Researcher: The target is an ABC transporter from Eggerthellaceae, with this sequence: MESEHARAECTPYISAQGLGLRTYAGYVYRDVDVDARKSEVTAVRGRNGSGKTALLLTLAGRMKPTAGTLRVGGFELPRERAKAERHVGLGLFKGLNDLQENLSAARAAQAEFELHGLDSRRESADYLRAWGLADVMEIRVKDLTSEKLAQLGIALAFVGEPDAVAVDDVEDQLTTSQSRGLMELLSRAAREHDAAVVVGVVERELACRADACVYVAKEGE

The starting binder is a nanobody: EVQLVESGGGLVQPGGSLRLSCAASGFSLRYYAMSWVRQAPGKGLEWIGRIASKGKTDYNPSLKSLVTISRDNSKNTLYLQMNSLRAEDTATYYCATRDLGSSSEDGFDYWGQGTTVTVSS

Predicted structure:
């Protein structure tokens, strides 16, 4: 008898073994194993410049590794990458998916709802309220505090009810207390939306708040 | 305006079954985890369980074999099925939820008025 019903039911949504990304300048990341499960937060920990962002984008199906195996939601990457990425939401990755600075938070949410074929006008406002962003709906993205911008980016990553979400950073220009709050928000969101969350962190204290942790070292360390 | 309204309570004999409903209005259940909580006369609140937005359930271990939570997002309605009811299951039953970004540490932001279940021979 399978002694361990829980193990069969705990199959990772993202499963990667021996992941590597080699460029002409060397390895961005190397020999990385990741299991990220729905309803959990998996921290990707490393110093700034250590390949965390590239690894997060790889796990989200937006970047192709050069070595290793990667499955996302039963899809084999890179072969089925286009299918897999439809199930993975992205938080804000600076320079990749920046929000338009002159749009209000409400307009940014409406745009995200429209991209998912959802009723944007009423439901986007209710959505922002649920994420604690009601008080900033009419504020332009460029005028948001760093905390509210990060919170908005996370909320928008969950539009469309993805099976996984990748979040690049919860620390930049934030106090320790604000970063802890974002980690708690991610933990609740993972459970309440039954999604696998992967998040980049530098500080050990923040990594310890996650359900699992993967370390990424700079090459030569 | 956010509203949660429970229904389906009443008198039931021991060993019986009952299905409670919670109708939501003023927001879409689709984006929320929803919980059931009960309060027996003279007792504190007891969490029964939660259902995630996509349907995964999590139950109070002491009640796990007796209850099933489900949702119908097209009807914006939450359900609690209770089986093998006992006298100690007499309580007021509430549905509840919270805004995910809320700083409320101890509980829920929105509650229904409750529906009373009495289990008596």
């Amino acid at each position: 008898m399978e002694s361990e019903h829980a193990r069969a039911e705990c199959t990772p949504y993202i499963s990667a073994q021996g992941l590597g990304l080699r460029t002409y300048a060397g390895y961005v990341y190397r020999d990385v194993d990741v299991d990220a499960r729905k309803s959990e937060v998996t921290a990707v920990r490393g110093r700034n410049g250590s390949g965390k962002t590239a690894l997060l984008l790889t796990l989200a199906g937006r970047m192709k590794p050069t070595a290793g195996t990667l499955r996302v939601g039963g899809f084999e990457l890179p072969r089925e990458r286009a299918k897999a990425e439809r199930h993975v939401g992205l938080g804000l990755f600076k320079g990749l998916n920046d929000l338009q600075e002159n749009l209000s938070a409400a307009r940014a949410a409406q745009a995200e709802f429209e991209l998912h074929g959802l009723d944007s006008r009423r439901e986007s406002a209710d959505y922002l309220r649920a994420w604690g962003l009601a008080d900033v709906m009419e504020i332009r993205v460029k005028d948001l505090t760093s905390e509210k911008l990060a919170q908005l980016g996370i909320a928008l990553a969950f539009v469309g009810e993805p099976d996984a979400v990748a979040v690049d950073d919860v620390e930049d220009q934030l106090t320790t207390s604000q970063s802890r709050g974002l980690m708690e928000l991610l933990s609740r969101a993972a459970r309440e939306h039954d999604a696998a969350v992967v998040v980049g962190v530098v500080e050990r204290e923040l990594a310890c708040r996650a359900d699992a942790c993967v370390y990424v070292a700079k090459e030569g360390e | 305006e956010v509203q949660l309204v429970e229904s389906g309570g009443g008198l039931v004999q021991p060993g019986g079954s009952l299905r409670l409903s919670c109708a939501a209005s003023g927001f879409s259940l689709r984006y929320y985890a929803m919980s059931w909580v009960r309060q027996a006369p003279g007792k504190g609140l007891e969490w029964i369980g939660r259902i995630a937005s996509k349907g995964k359930t999590d139950y109070n271990p002491s009640l796990k074999s007796l209850v099933t939570i489900s949702r119908d997002n097209s009807k914006n309605t939450l359900y609690l099925q209770m089986n093998s009811l006992r006298a100690e299951d007499t309580a007021t039953y509430y549905c509840a939820t919270r805004d995910l970004g809320s700083s409320s540490e101890d509980g829920f932001d929105y509650w229904g008025q409750g529906t009373t279940v009495t289990v008596s021979s």

Where does it sit?

Modeller: Every structure and outcome here is computed, and none is measured. Numbering is sequential along each chain, with no antibody scheme. CDR1 lies against target Phe113, Glu123 and Tyr127. CDR2 meets target Arg191, Glu192 and acidic loops bearing Glu161, Asp163 and Asp194. CDR3 reaches between the target helices carrying Ala130 and Trp131 on one side, and Leu185 and Arg188 on the other. Each trial edits the best binder so far, called the reference, and is compared with it.

Researcher: What is the expected effect of A33R on binding?

Modeller: It is expected to diminish binding greatly. Binder Ala33 in CDR1 rests against target Glu192. Arginine might seem a good partner for that acid, but the variant has no reliable pose, so crowding is only a possible explanation. Alanine stays.

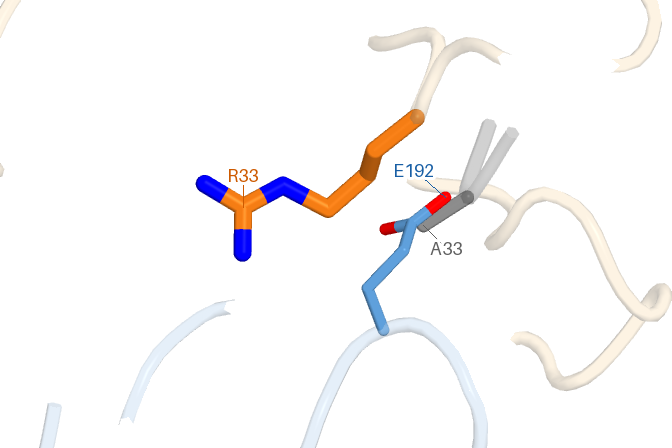
A33R beside target Glu192, with the old side chain gray, the new one orange and target residues blue. The close-ups each come from a single predicted structure, whose polar contacts are dashed; the text follows the consensus of the predictions, so the two can differ.

Researcher: Is binding better after Y110H, or not?

Modeller: No, it is predicted to be worse. Binder Tyr110 in CDR3 only grazes target Arg129, and the smaller histidine makes no lasting contact. So light a touch hardly explains the decline, but tyrosine stays.

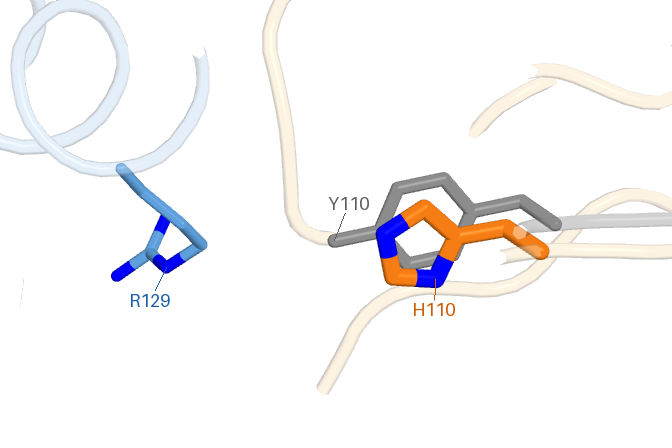
Y110H near target Arg129.

Researcher: Does G26R+Y31F+R50W favour binding or disfavour it?

Modeller: It favours binding in the predictions, and becomes the reference. In CDR2, binder Arg50 sits near the like charge of target Arg191, whereas Trp50 packs against target Arg191 and Glu192, plausibly replacing repulsion with a broad contact. In CDR1, Phe31 keeps tyrosine's packing against target Phe113, Glu123 and Tyr127 but gives up the hydrogen bond to Glu123, which gains a salt bridge with binder Arg30. Binder Arg26 only brushes target Asp126, and binder Ala52 eases away from target Glu192. No single edit can take the credit.

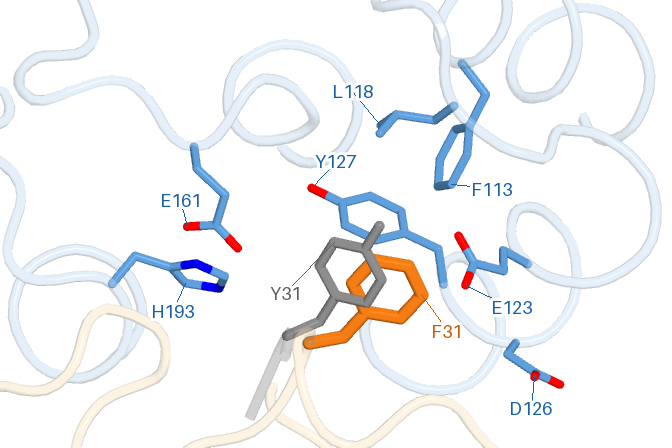
Y31F among target Phe113, Glu123 and Tyr127.

Researcher: Does R30N+R98T strengthen binding?

Modeller: No, modelled binding gets weaker, so both arginines stay. Binder Asn30 loses the salt bridge to target Glu123. Thr98 in CDR3 removes a positive charge near target Arg188, but any relief seems outweighed. Hydrogen bonds from binder Ser28 to target Glu123 and binder Gly101 to target Ala130 also disappear.

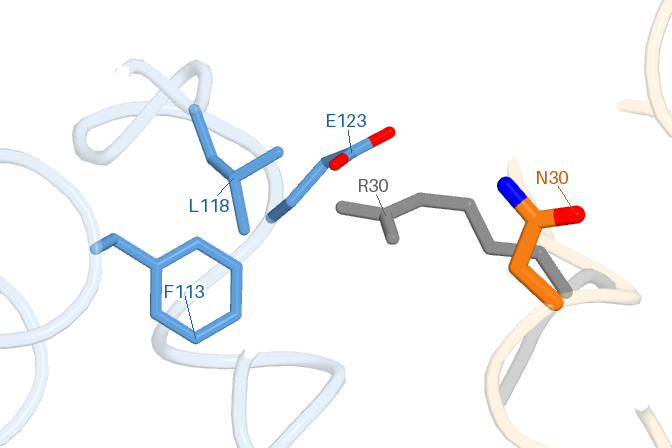
R30N with target Phe113, Leu118 and Glu123.

Researcher: What should K54A+D58S do to binding?

Modeller: It is expected to diminish binding sharply, and is dropped. Binder Lys54 forms a salt bridge with target Asp163 and hydrogen bonds to the target backbone at Pro162, His193 and Asp194. Alanine merely touches that histidine. Binder Ser58 also loses aspartate's salt bridge to target Arg191. CDR2 probably depends on this charge pairing, though the two losses cannot be separated.

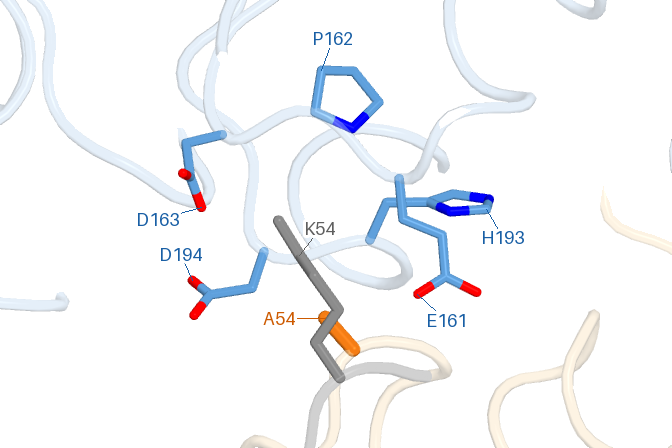
K54A beside target Pro162, Asp163, His193 and Asp194.

Researcher: Is binding better after Y32W+A52K?

Modeller: No, it is computed to be worse, and the reference holds. Binder Trp32 keeps tyrosine's contact with target Ala130 and adds Arg129. Binder Lys52 bonds to the backbone of target Arg191 and lies against Glu192, both of which alanine scarcely reaches. However, binder Ser28 and Lys56 lose their hydrogen bonds to target Glu123 and Ser39, respectively. The added bulk may disturb neighbouring contacts.

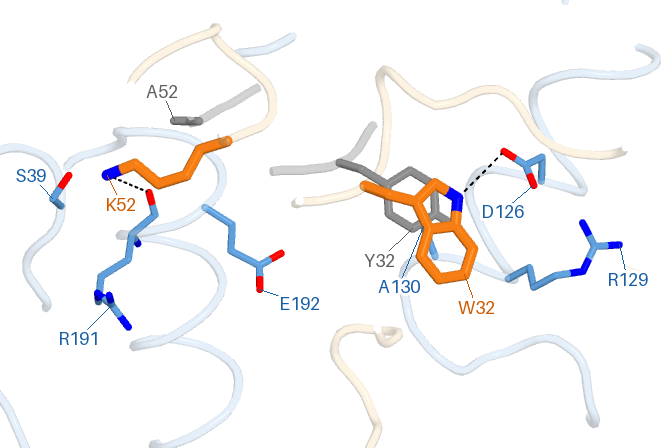
Y32W+A52K with target Arg129, Ala130, Arg191 and Glu192.

Researcher: Does W50R+S53M favour binding or disfavour it?

Modeller: It disfavours predicted binding, so neither edit is kept. Binder Arg50 trades tryptophan's packing for a salt bridge with target Glu192. Binder Ser53 hydrogen-bonds to target His193 and the backbone of Glu192, whereas methionine only leans on the histidine. One new charge pair apparently cannot repay those losses.

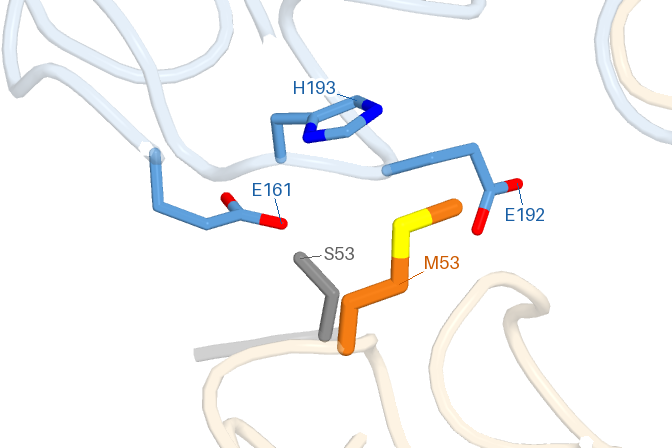
S53M beside target Glu161, Glu192 and His193.

Researcher: Does L100V strengthen binding?

Modeller: Yes, it strengthens modelled binding, and joins the reference. Leu100 in CDR3 nestles among target Trp131, Leu185, Arg188, Ala189 and Glu192. Valine gives up the Leu185 contact, keeps the others and the backbone bond to target Ala130, and makes a backbone hydrogen bond to target Arg188. Binder Phe31 loses its packing against target Glu123. A side chain branched close to the backbone may help seat the loop.

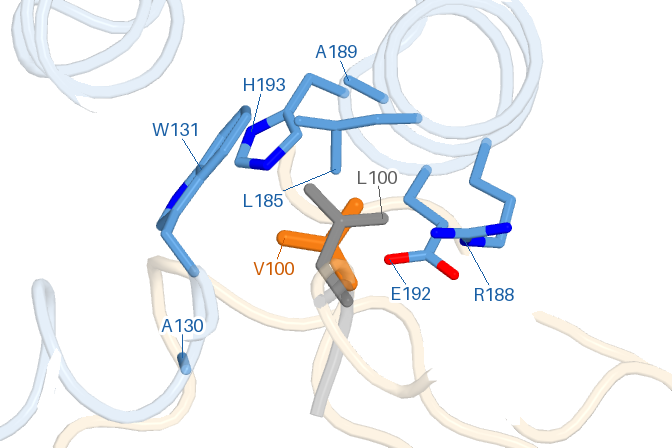
L100V among target Ala130, Trp131, Leu185, Arg188 and Ala189.

Researcher: What is the expected effect of A33R on this reference?

Modeller: It is expected to diminish binding, so alanine stays again. Binder Arg33 touches target Glu192, as alanine does, without forming a salt bridge. Binder Arg30, Tyr32 and Trp50 lose contacts with target Glu123, Ala130 and Arg191, respectively, although binder Asp99 and Tyr110 pick up target Arg129. The long side chain may shift how the binder sits.

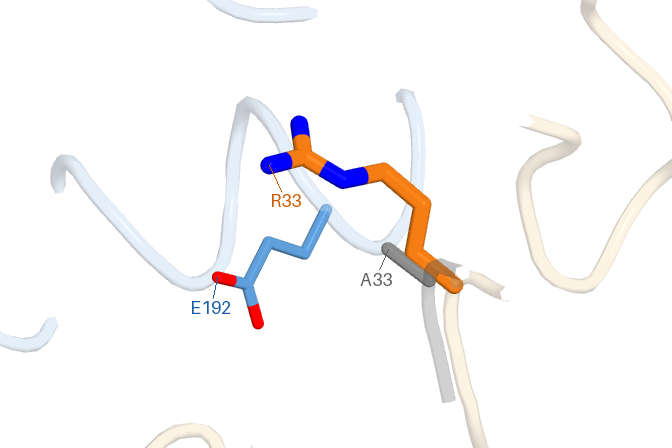
A33R against target Glu192.

Researcher: Is binding better after F31N+E105K, or not?

Modeller: No, it is predicted to be far worse, and both edits are dropped. Binder Asn31 lacks the ring that meets target Phe113 and Tyr127, while Lys105 in CDR3 reverses a negative charge near target Glu184. That reversal looks helpful on paper, which casts suspicion on the lost ring, but the variant cannot be placed reliably enough to tell.

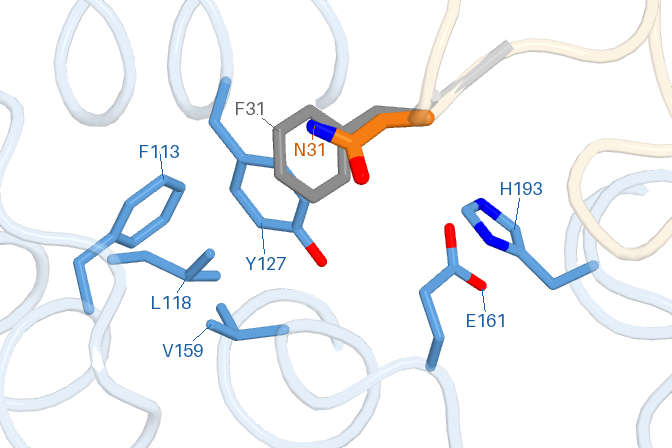
F31N, laid onto the earlier design's pose, near target Phe113 and Tyr127.

Researcher: Does D99P+G101S favour binding or disfavour it?

Modeller: It strongly disfavours computed binding, leaving the reference unchanged. Binder Pro99 touches target Ala130 as aspartate does. Binder Ser101 exchanges glycine's backbone bond with Ala130 for a hydrogen bond to the backbone of target Gly132. Proline's rigidity or serine's new partner could pull CDR3 out of alignment.

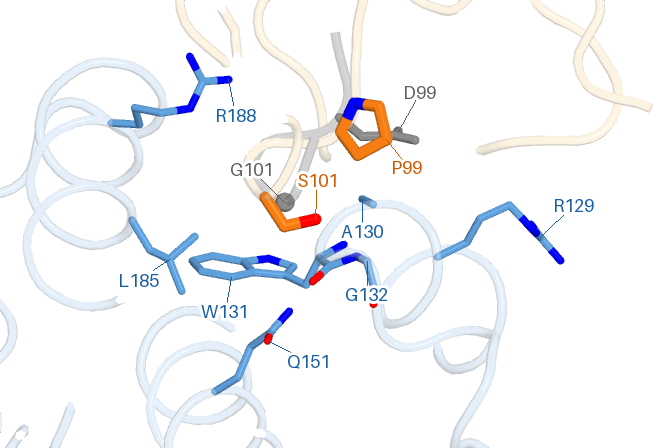
D99P+G101S with target Arg129, Ala130, Trp131 and Gly132.

Researcher: Does V100I+G101A strengthen binding?

Modeller: Yes, predicted binding is stronger, and both edits enter the reference. Binder Ile100 keeps valine's branching and contacts while also reaching target Leu185. Binder Ala101 preserves the backbone bond to target Ala130 and adds packing against Trp131. Although binder Tyr32 loses contact with target Ala130, the pair probably fills this nonpolar patch more fully.

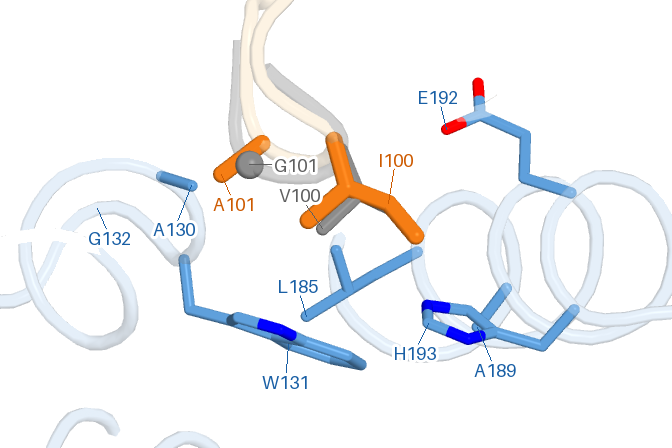
V100I+G101A among target Ala130, Trp131 and Leu185.

Researcher: What effect is expected from W50R+S53I+S102Y?

Modeller: Binding is expected to fall steeply, so none is kept. Binder Arg50 scarcely reaches target Glu192 and loses tryptophan's packing. Binder Ile53 replaces serine's hydrogen bonds to target Glu161, Glu192 and His193 with simple contact against the latter two. Tyr102 in CDR3 retains serine's backbone bond to target Arg188, which suggests the harm lies mainly in CDR2.

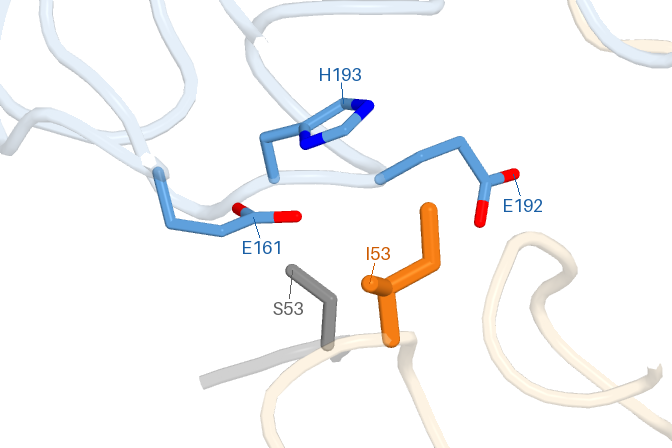
S53I beside target Glu161, Glu192 and His193.

Researcher: Is binding better after F31M+S53Y?

Modeller: No, it is modelled as much worse, and the reference stands. Binder Met31 still meets target Phe113 and Tyr127, and adds Glu123. Binder Tyr53 keeps the backbone pairing with target Glu192 but loses serine's other hydrogen bonds, resting against target Glu161 and His193 instead. Its hydroxyl probably sits too far out to substitute, though methionine may share the blame.

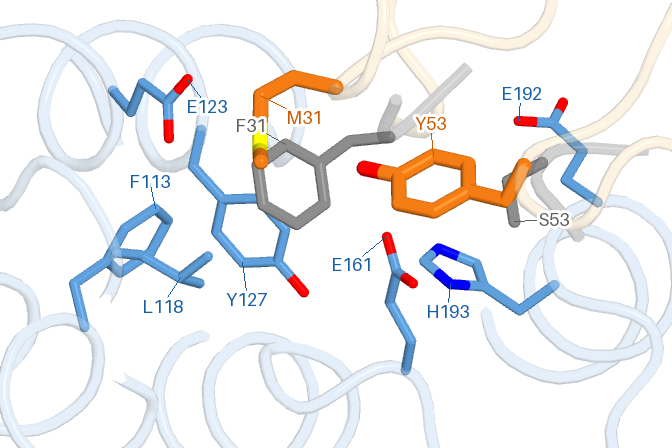
F31M+S53Y with target Phe113, Tyr127, Glu161, Glu192 and His193.

Researcher: Which design ranks highest overall?

Modeller: The one carrying G26R+Y31F+R50W+L100I+G101A. It has a confidently modelled interface and is predicted to bind far better than the start: EVQLVESGGGLVQPGGSLRLSCAASRFSLRFYAMSWVRQAPGKGLEWIGWIASKGKTDYNPSLKSLVTISRDNSKNTLYLQMNSLRAEDTATYYCATRDIASSSEDGFDYWGQGTTVTVSS

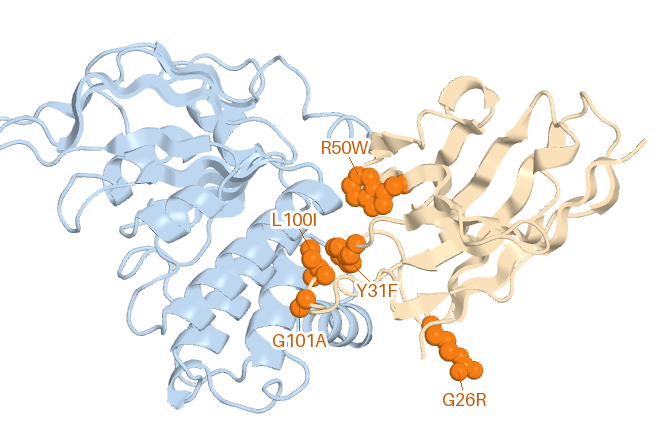
The whole final complex, with the target pale blue, the binder pale orange and side chains that differ from the start as orange spheres.

Researcher: What does this target want from a binder?

Modeller: In CDR3, the predictions favour a branched hydrophobic residue at 100 and a small one at 101. The best pair tried is Ile100 with Ala101, which covers target Trp131 and Leu185 while pairing backbones with Ala130.

In CDR2, they favour Trp50 across target Arg191 and Glu192, the small hydrogen-bonding Ser53, and Lys54 and Asp58 to complement target Asp163 and Arg191. In CDR1, they favour aromatic Phe31 against target Phe113 and Tyr127, Arg30 opposite target Glu123, and a small residue at 33. Most of these preferences come from combined edits and remain inferences.

The predictions argue against arginine at binder position 33, bulk at 53, enlarging 32 and 52 together, and proline at 99 with serine at 101. Added contacts seem to help most when the existing hydrogen bonds and salt bridges survive.